# Substitutions in an antibody Fv against an archaeal DUF424 protein

The target is a DUF424 domain-containing protein from Archaea: MIAKIHEIDYRTILAVCDKEHLGKEFEEGEIFFKVSERFYKGKEVTKKELEELLQQADSINLFGNKCVEVALNQKLISEKNIILIKGIKHAQIYRV

The starting Fv, with heavy and light chains each numbered sequentially: VH: EVQLVESGGGLVKPGGSLKLSCAASGFTISKFNMSWVRQTPEKRLELVAHITNFRGITYYPDTVKGRFTISRDNAKNTLYLQMSSLKSEDTAMYYCTRHLLFPEAMDYWGQGTTLTVSS VL: DIVMTQSHKFMSTSVGDRVSITCKASQDIDFFLAWYQQRPGQSPKLLIYSADERYTGVPDRFTGSGSGTDFTFTISSVQAEDLAVYYCQQYYSRPATFGGGTKLEIK

Folding the sequences together gives this model.
């Protein structure tokens, strides 16, 4: 899994994707999603490292079944917070 | 196909109230961040309300905070803007907008509904 | 609030010309910038997001560039249907704010 932290106006945005999706575009029906390298390309992280990062950020964007499962298992999201795009899970978390 | 259809605009006296509706089709409204954006007669654009897909967190610019309330009815797939204490500077075309899942630019806009606040 | 400035309210051009529209942010907004097109009598349409990414279905004659505070939107070969007002918008900080718009006039 790849994670990147953006520091914005004294808040943090965490962008996380499964490594295989980085740089790819997905379109299904009227949904368009690009896994932009500028936003998502950061450090490779383990499940444990991601669990720690998920507790720290003010906003979190997740694209991929592996990274979304980590957030589900920590109970940060539920199934109602998940969108499928070409069978791939996407979720967002906002603390502010 | 995605459609956003605003309704409920009209003529209101200063201090009055009005509720706008936005009927959404082609997507599930609760899955997306949504906003109301107004366009003044001078063609200036201003975001006046935002609601997140996660927990329905709302925010408003200071120009309307305390007077405007965004809400949604997921069963009707409809977004609302409740406006109160209306002022002449609230006169505008009001658009319902859907944000991209990420980044938060707005990829669909409705046709708009007009609010006129005049004595 | 972040002020977005489009220094030219109007620009005149001819079909086939290259035209560039500028947008300046009052503070560093990194790449969190969008460009919208509003044709006469229509709602705005998203053209560019993240400063330089084309939205799906947008012709490749439309490009964006810049980061930080200075941004440029370019039409490489203007067509008659490009008659519109073009708005920049930052989504770096809340509230999201728009530039004042640049009306592109053809001929």
């Amino acid at each position: 899994m790849i994670a990147k932290i953006h520091e914005i106006d004294y808040r943090t945005i965490l962008a996380v994707c499964d490594k295989e999706h980085l740089g790819k575009e997905f379109e299904e029906g009227e949904i368009f999603f690009k896994v932009s390298e500028r936003f998502y390309k950061g450090k490779e992280v383990t499940k444990k490292e991601l669990e720690e990062l998920l507790q720290q950020a003010d906003s979190i964007n997740l694209f991929g079944n592996k990274c979304v499962e980590v957030a589900l298992n920590q109970k940060l999201i539920s199934e109602k917070n998940i969108i499928l795009i070409k069978g791939i899970k996407h979720a967002q978390i906002y603390r502010v | 196909e995605v459609q956003l259809v605003e309704s409920g605009g009209g003529l209101v006296k200063p201090g009055g109230s009005l509720k706008l509706s936005c009927a959404a089709s082609g997507f599930t409204i609760s899955k997306f961040n949504m906003s109301w954006v107004r366009q003044t007669p001078e063609k200036r654009l201003e975001l006046v309300a935002h609601i997140t897909n996660f927990r329905g967190i709302t925010y408003y610019p200071d120009t309307v905070k305390g007077r405007f309330t965004i809400s949604r009815d997921n069963a009707k797939n409809t977004l609302y803007l409740q406006m109160s204490s209306l002022k002449s500077e609230d006169t505008a075309m009001y658009y319902c907008t859907r944000h991209l899942l990420f980044p938060e630019a707005m990829d669909y806009w409705g046709q708009g509904t007009t609010l006129t606040v005049s004595s | 609030d972040i002020v977005m400035t489009q220094s030219h309210k109007f620009m005149s051009t001819s079909v086939g010309d290259r035209v560039s529209i500028t947008c300046k942010a009052s503070q560093d907004i990194d790449f969190f910038l969008a460009w919208y097109q509003q044709r006469p009598g229509q709602s705005p349409k998203l053209l560019i997001y993240s400063a330089d990414e084309r939205y799906t279905g947008v012709p490749d004659r439309f490009t964006g560039s810049g980061s930080g505070t200075d941004f440029t939107f370019t039409i490489s070969s203007v067509q008659a249907e490009d008659l519109a007002v073009y708005y920049c918008q930052q989504y770096y900080s809340r509230p999201a704010t728009f530039g004042g718009g640049t009306k592109l006039e053809i001929k």

Every structure and binding outcome here is a computed prediction, with no measurement behind it.

1. The heavy F54V and I57N variant is predicted to bind far worse than the starting design, which remains the parent sequence. In the parent's CDR-H2, heavy F54 lies against target I77, N81, Q92, I93 and Y94, while heavy I57 covers target Y94 and V96. The variant has no reliable placement on the target. Both substitutions remove nonpolar surface, a plausible cause, but their effects cannot be separated.

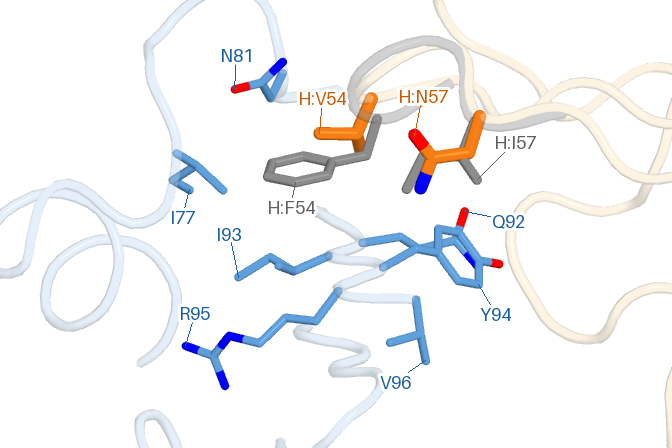
Heavy F54V and I57N near target N81, Q92, Y94 and V96, with old side chains gray, new ones orange and target residues blue. Throughout, dashed lines are the polar contacts of just the one model drawn; the text follows the consensus of the predictions, so the two can differ.

2. With heavy K31Y, F32I, N33L and E104M, the predicted interaction is severely undermined. In the parent's CDR-H1, heavy K31 hydrogen-bonds to the backbone of target K80 and I82, and heavy F32 touches target I31 and I83. Heavy N33 and E104, the latter in CDR-H3, both hydrogen-bond to target Y94. Leucine and methionine are poor replacements for such polar partners, though the modelled complex is too uncertain to show what fails.

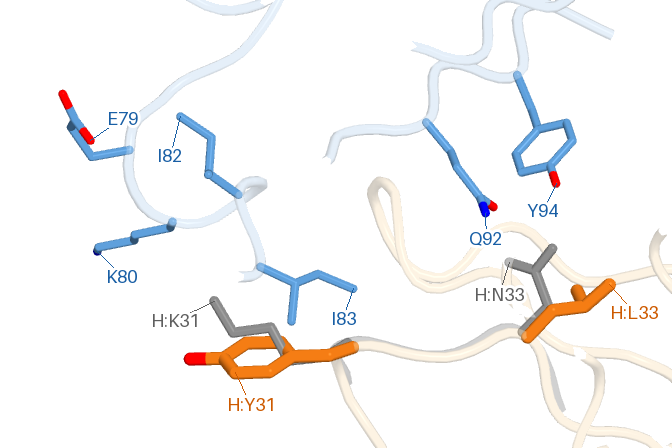
Heavy K31Y and N33L with target K80, I82, I83 and Y94.

3. Heavy R98Y is predicted to be roughly binding-neutral, and the parent sequence stays. This CDR-H3 arginine hydrogen-bonds to the backbone of target E30, whereas tyrosine finds no lasting partner. The Fv shifts, gaining hydrogen bonds from heavy V2 and T52 while losing those from heavy N33 and N53. These changes may cancel out.

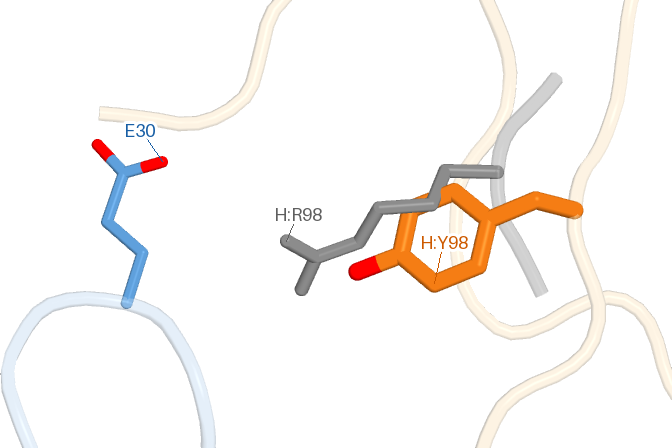
Heavy R98Y beside target E30.

4. Heavy F102P against the parent sequence: the predicted advantage goes to the variant, which becomes the new parent. Proline keeps this CDR-H3 position's contacts with target F33, F39 and N61 and adds target H90 and Q92, although the backbone of heavy L101 loses its hydrogen bond to target Q92. The compact ring may fit more closely, and its restricted backbone may steady the loop.

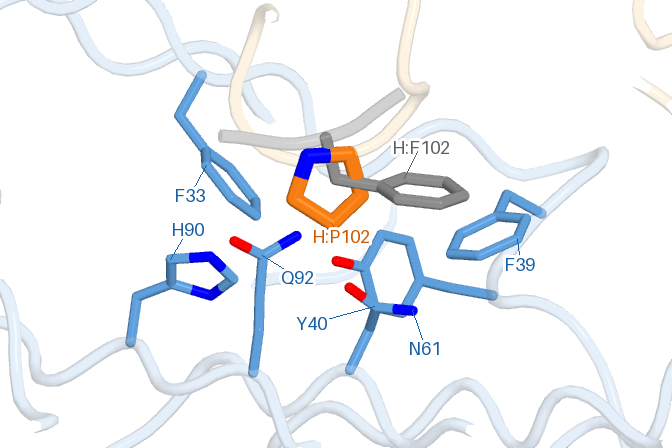
Heavy F102P among target F33, F39, N61, H90 and Q92.

5. In the variant with heavy N33Q and N53Q plus light E53T and Y55T, predicted binding is far weaker than in the parent sequence. The glutamines preserve the hydrogen bonds to target Y94 and Q92. In CDR-L2, however, light T53 gives up the salt bridge to target K34, and light T55 loses the tyrosine's contact with target F32. These losses are plausible causes, but the longer glutamines could also disturb their neighbours, since heavy K31 and F54 lose contacts too.

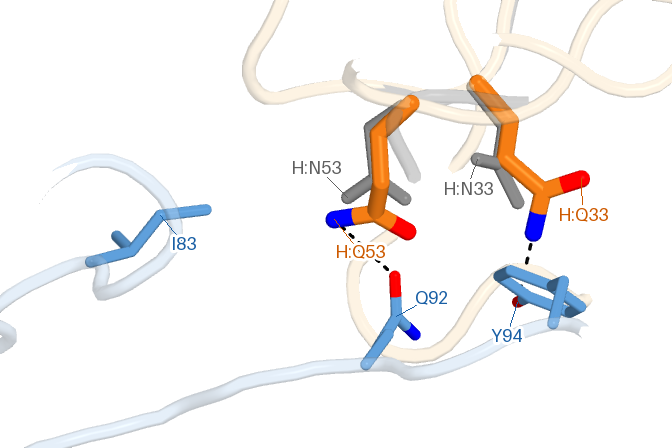
Heavy N33Q and N53Q with target I83, Q92 and Y94.

6. The heavy R98I and light F31L variant is expected to bind worse than the parent. Isoleucine loses the hydrogen bond to the backbone of target E30. In CDR-L1, light F31 spans target H6, R38 and F39, while leucine reaches only R38. Because heavy position 98 tolerates tyrosine, suspicion leans toward the light-chain substitution, though neither is tested alone.

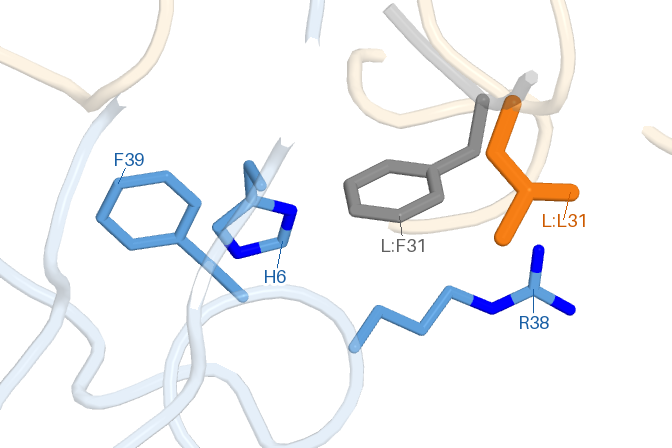
Light F31L facing target H6, R38 and F39.

7. Owing to heavy F32I, the modelled interaction is weakened. The CDR-H1 phenylalanine rests against target I31, a strand residue that isoleucine only grazes. Heavy F54 also loses contact with target Q92, and heavy Y108 its hydrogen bond to target E30. Hydrophobicity alone seems insufficient here, and the ring's reach or shape probably matters.

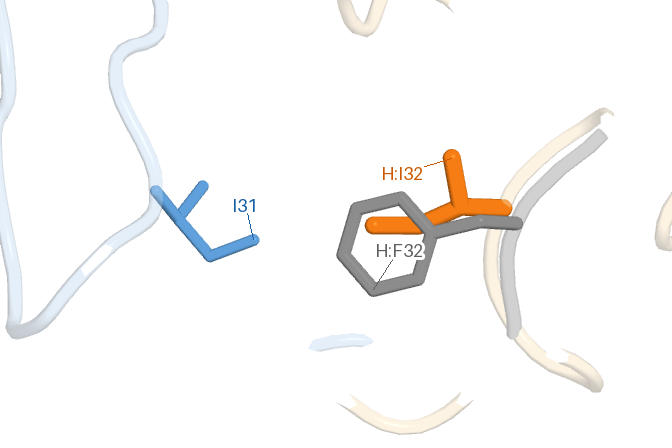
Heavy F32I beside target I31.

8. Combining heavy K31S and Y108H with light F32H and Y49M is a large loss for predicted binding. In the parent, heavy K31 hydrogen-bonds to the backbone of target I82, and heavy Y108 to target E30. Light F32 in CDR-L1 meets target H6, I8 and F39, and light Y49 in the framework meets target F32. No dependable complex emerges for the variant, perhaps because several separate patches are disturbed at once.

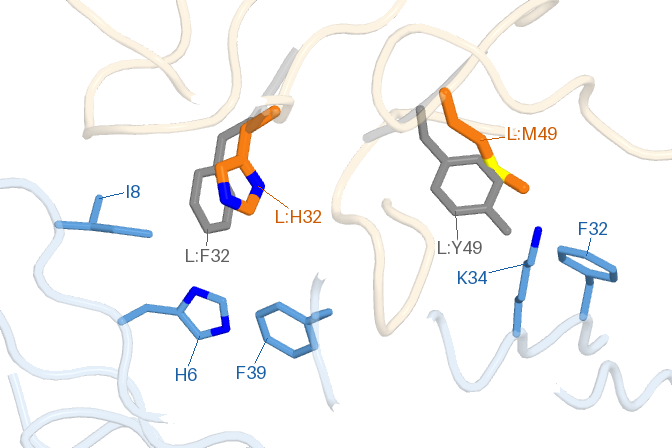
Light F32H and Y49M with target H6, I8, F32 and F39.

9. Heavy N53D and I57L against the parent sequence: the prediction favors the variant, and both substitutions are carried forward. In CDR-H2, aspartate retains the hydrogen bond to target Q92, while leucine still covers target Y94 and V96 but no longer R95. The contacts do not explain the gain. A charged acceptor may make a better hydrogen bond, or leucine's branching may fit more comfortably.

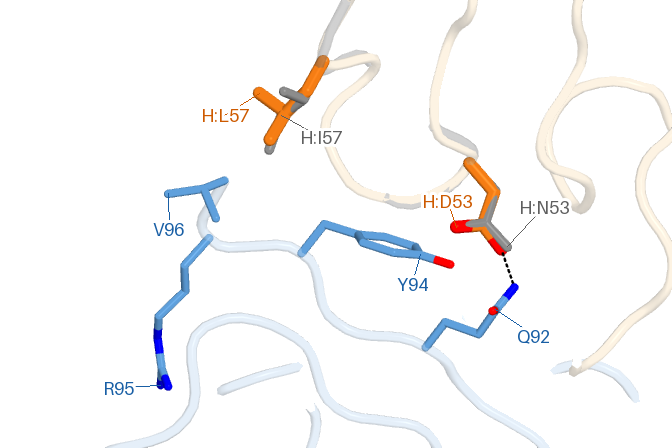
Heavy N53D and I57L along target Q92, Y94, R95 and V96.

10. In the light F31N variant, the computed association is far weaker than in the parent sequence. A small polar amide replaces the ring lying across target H6, R38 and F39, and the Fv no longer settles into a trustworthy position. This single substitution shows how sensitive the site is. A flat aromatic face probably suits the target's neighbouring rings and planar arginine group.

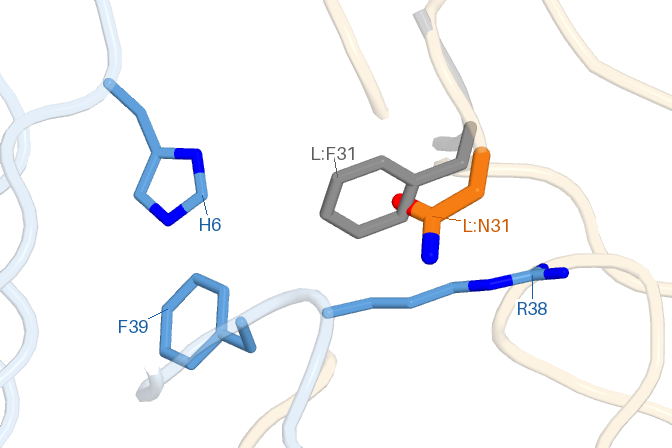
Light F31N with target H6, R38 and F39.

11. The heavy E104L variant is predicted to bind far worse than the parent. Glutamate hydrogen-bonds to target Y94, whereas leucine makes no persistent contact, and heavy K31 also loses its bond to the backbone of target I82. The cost could come from the missing bonds or from placing a nonpolar group in a part of CDR-H3 that prefers an acid.

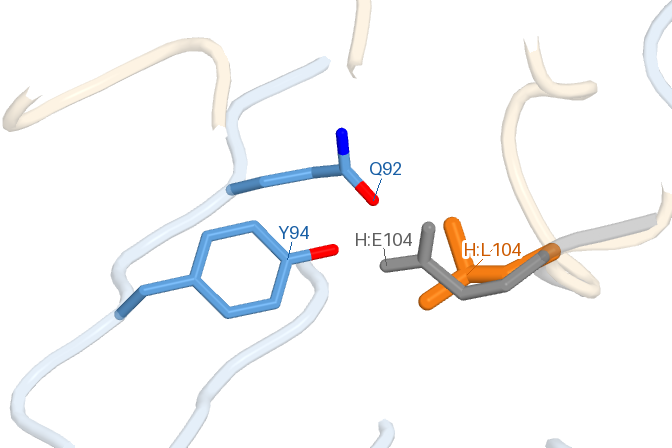
Heavy E104L near target Q92 and Y94.

12. With light Y92D, the predicted interaction is badly undermined. The parent's CDR-L3 tyrosine leans on target I8, while the variant yields no credible bound arrangement. A short, charged aspartate is a poor partner for isoleucine and may also be repelled by nearby target E7 and D9.

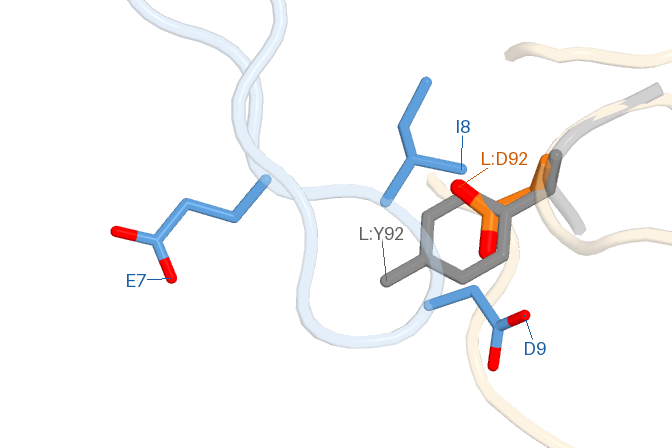
Light Y92D beside target E7, I8 and D9.

13. Heavy R55G with light E53D is a loss for predicted binding. Glycine removes a CDR-H2 hydrogen bond to the backbone of target Y94. The shorter acid in CDR-L2 keeps its salt bridge with target K34 but loses a hydrogen bond to target S36. Heavy Y108 also loses its bond to target E30. Either substitution could be responsible.

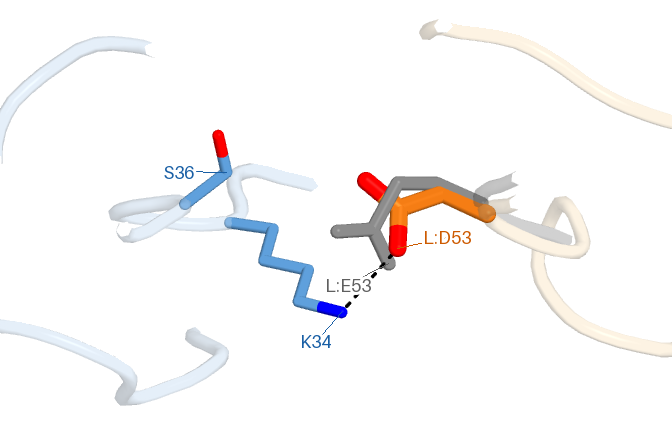
Light E53D with target K34 and S36.

14. Heavy R55G, E104D and D107E plus light P95V against the parent sequence: the predicted advantage lies with the variant, and all four pass into the new parent. Heavy G55 and D104 forfeit hydrogen bonds to target Y94, heavy E107 in CDR-H3 only brushes target E30 and F32, and light position 95 in CDR-L3 has no stable target contact before or after. The benefit may be indirect, through loop shape: light Y92 gains packing and a hydrogen bond to the backbone of target D9, and heavy Y108 switches to the backbone of target E30. No single substitution can take the credit, but both lost Y94 bonds are evidently dispensable in this setting.

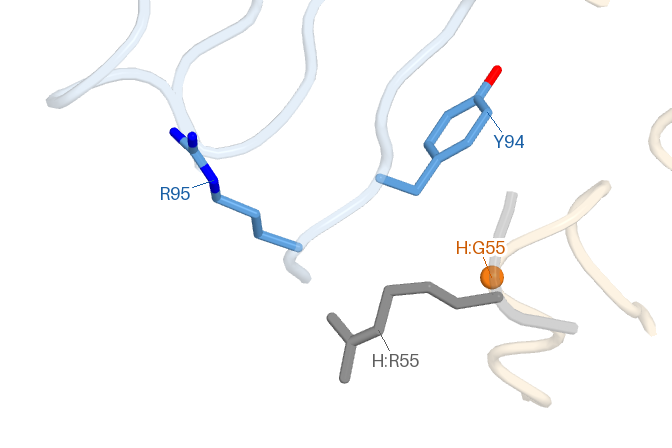
Heavy R55G near target Y94 and R95.

15. In the variant with heavy F32Y, T52V and R98P plus light R94K, modelled binding is far weaker than in the parent sequence. In that parent, heavy F32 contacts target I31 and I83, heavy T52 touches target Y94, and heavy R98 forms a salt bridge with target E30. Light R94 in CDR-L3 lies against target R11 and Y94. The variant cannot be placed with confidence. Proline removes a charge and may distort the base of CDR-H3, but the other substitutions could contribute.

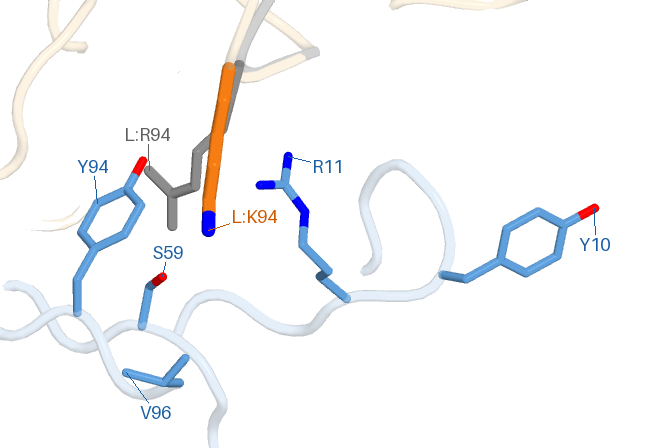
Light R94K among target R11, Y94 and V96.

16. The light F31E variant is expected to bind far worse than the parent. Glutamate still touches target R38, without forming a salt bridge, and loses target H6 and F39. New hydrogen bonds from light Q27 to target D9 and from light D30 to target H6 do not compensate. As with leucine and asparagine, the missing aromatic surface is the likely problem.

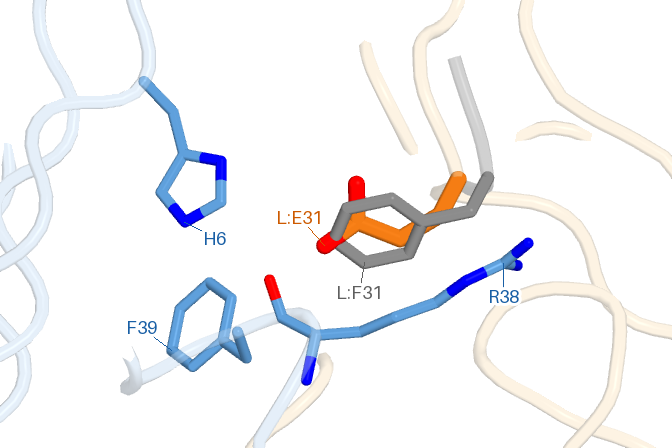
Light F31E facing target H6, R38 and F39.

17. Heavy D53S, P102F and E107D with light R94V amount to a large loss for computed binding. Serine drops the hydrogen bond to target Q92 and the contact with target Y94. Phenylalanine keeps target F33, F39 and N61 but misses H90, heavy D107 loses its glancing contacts, and light V94 leaves target Y94 and scarcely reaches target R11. The result agrees with the earlier preference for proline, without isolating it. Any relief from removing a positive charge beside target R11 is outweighed.

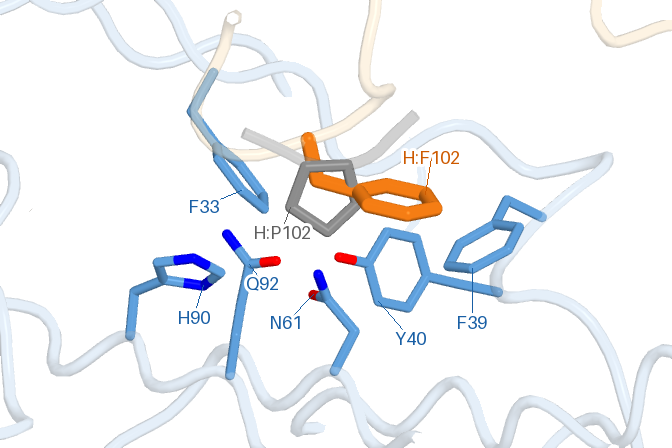
Heavy P102F among target F33, F39, N61 and H90.

18. Heavy F27L and L101D plus light F31L and S93R against the parent sequence: the predicted advantage goes to the parent by a wide margin. Heavy L101 in CDR-H3 sits against target F33, I83 and H90, whereas aspartate leaves the first two and hydrogen-bonds to target N61, H90 and Q92. Light L31 again touches only target R38. Two marginal contacts become firmer, with heavy L27 in CDR-H1 resting on target E30 and light R93 in CDR-L3 forming a salt bridge with target D9. The new polar contacts probably cannot repay the lost nonpolar packing and the cost of stripping water from aspartate.

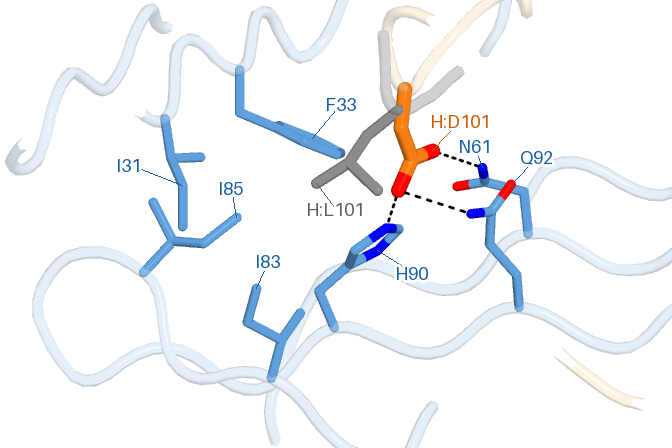
Heavy L101D with target F33, N61, I83, H90 and Q92.

The best design overall is variant 14, which is predicted to bind far better than the start and has a confidently modelled interface. It carries heavy N53D, R55G, I57L, F102P, E104D and D107E, together with light P95V.

Its sequence is: VH: EVQLVESGGGLVKPGGSLKLSCAASGFTISKFNMSWVRQTPEKRLELVAHITDFGGLTYYPDTVKGRFTISRDNAKNTLYLQMSSLKSEDTAMYYCTRHLLPPDAMEYWGQGTTLTVSS VL: DIVMTQSHKFMSTSVGDRVSITCKASQDIDFFLAWYQQRPGQSPKLLIYSADERYTGVPDRFTGSGSGTDFTFTISSVQAEDLAVYYCQQYYSRVATFGGGTKLEIK

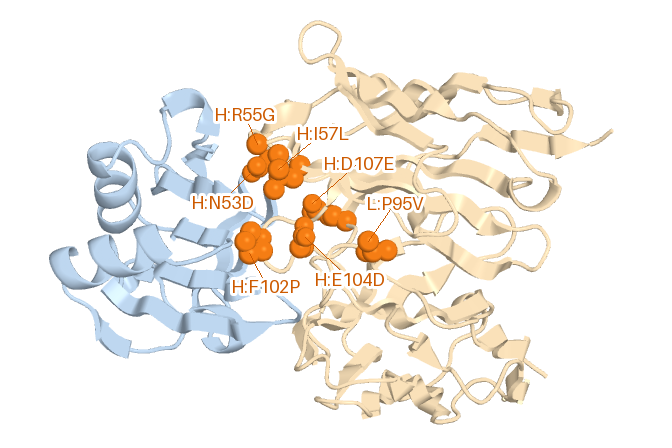
The whole final complex, with the target pale blue, the binder pale orange and side chains that differ from the start as orange spheres.

On the light chain, the predictions favor aromatic coverage: F31 across target H6, R38 and F39, and Y92 against target I8, both supported by single substitutions. Light F32 adds to the same patch, and light Y49 and Y55 meet target F32. Acids at light 52 and 53 pair with target R38 and K34, although the importance of these additional contacts is not isolated.

On the heavy chain, they favor phenylalanine at 32 against target I31 and compact proline at 102 beside target F33, F39, N61 and H90. Grouped substitutions suggest a nonpolar side chain at heavy 101 for target F33 and I83, a hydrogen-bonding aspartate at heavy 53 for target Q92, and bulky nonpolar residues at heavy 54 and 57 for target N81, Y94 and V96. Heavy 104 fares best as an acid, even without a direct contact, while heavy 98 tolerates tyrosine.

The predictions disfavor replacing the contacting light-chain rings with smaller or polar groups, making heavy 104 nonpolar and, less certainly, putting a charge at heavy 101. Extra hydrogen bonds or salt bridges do not rescue the variants that surrender this nonpolar packing.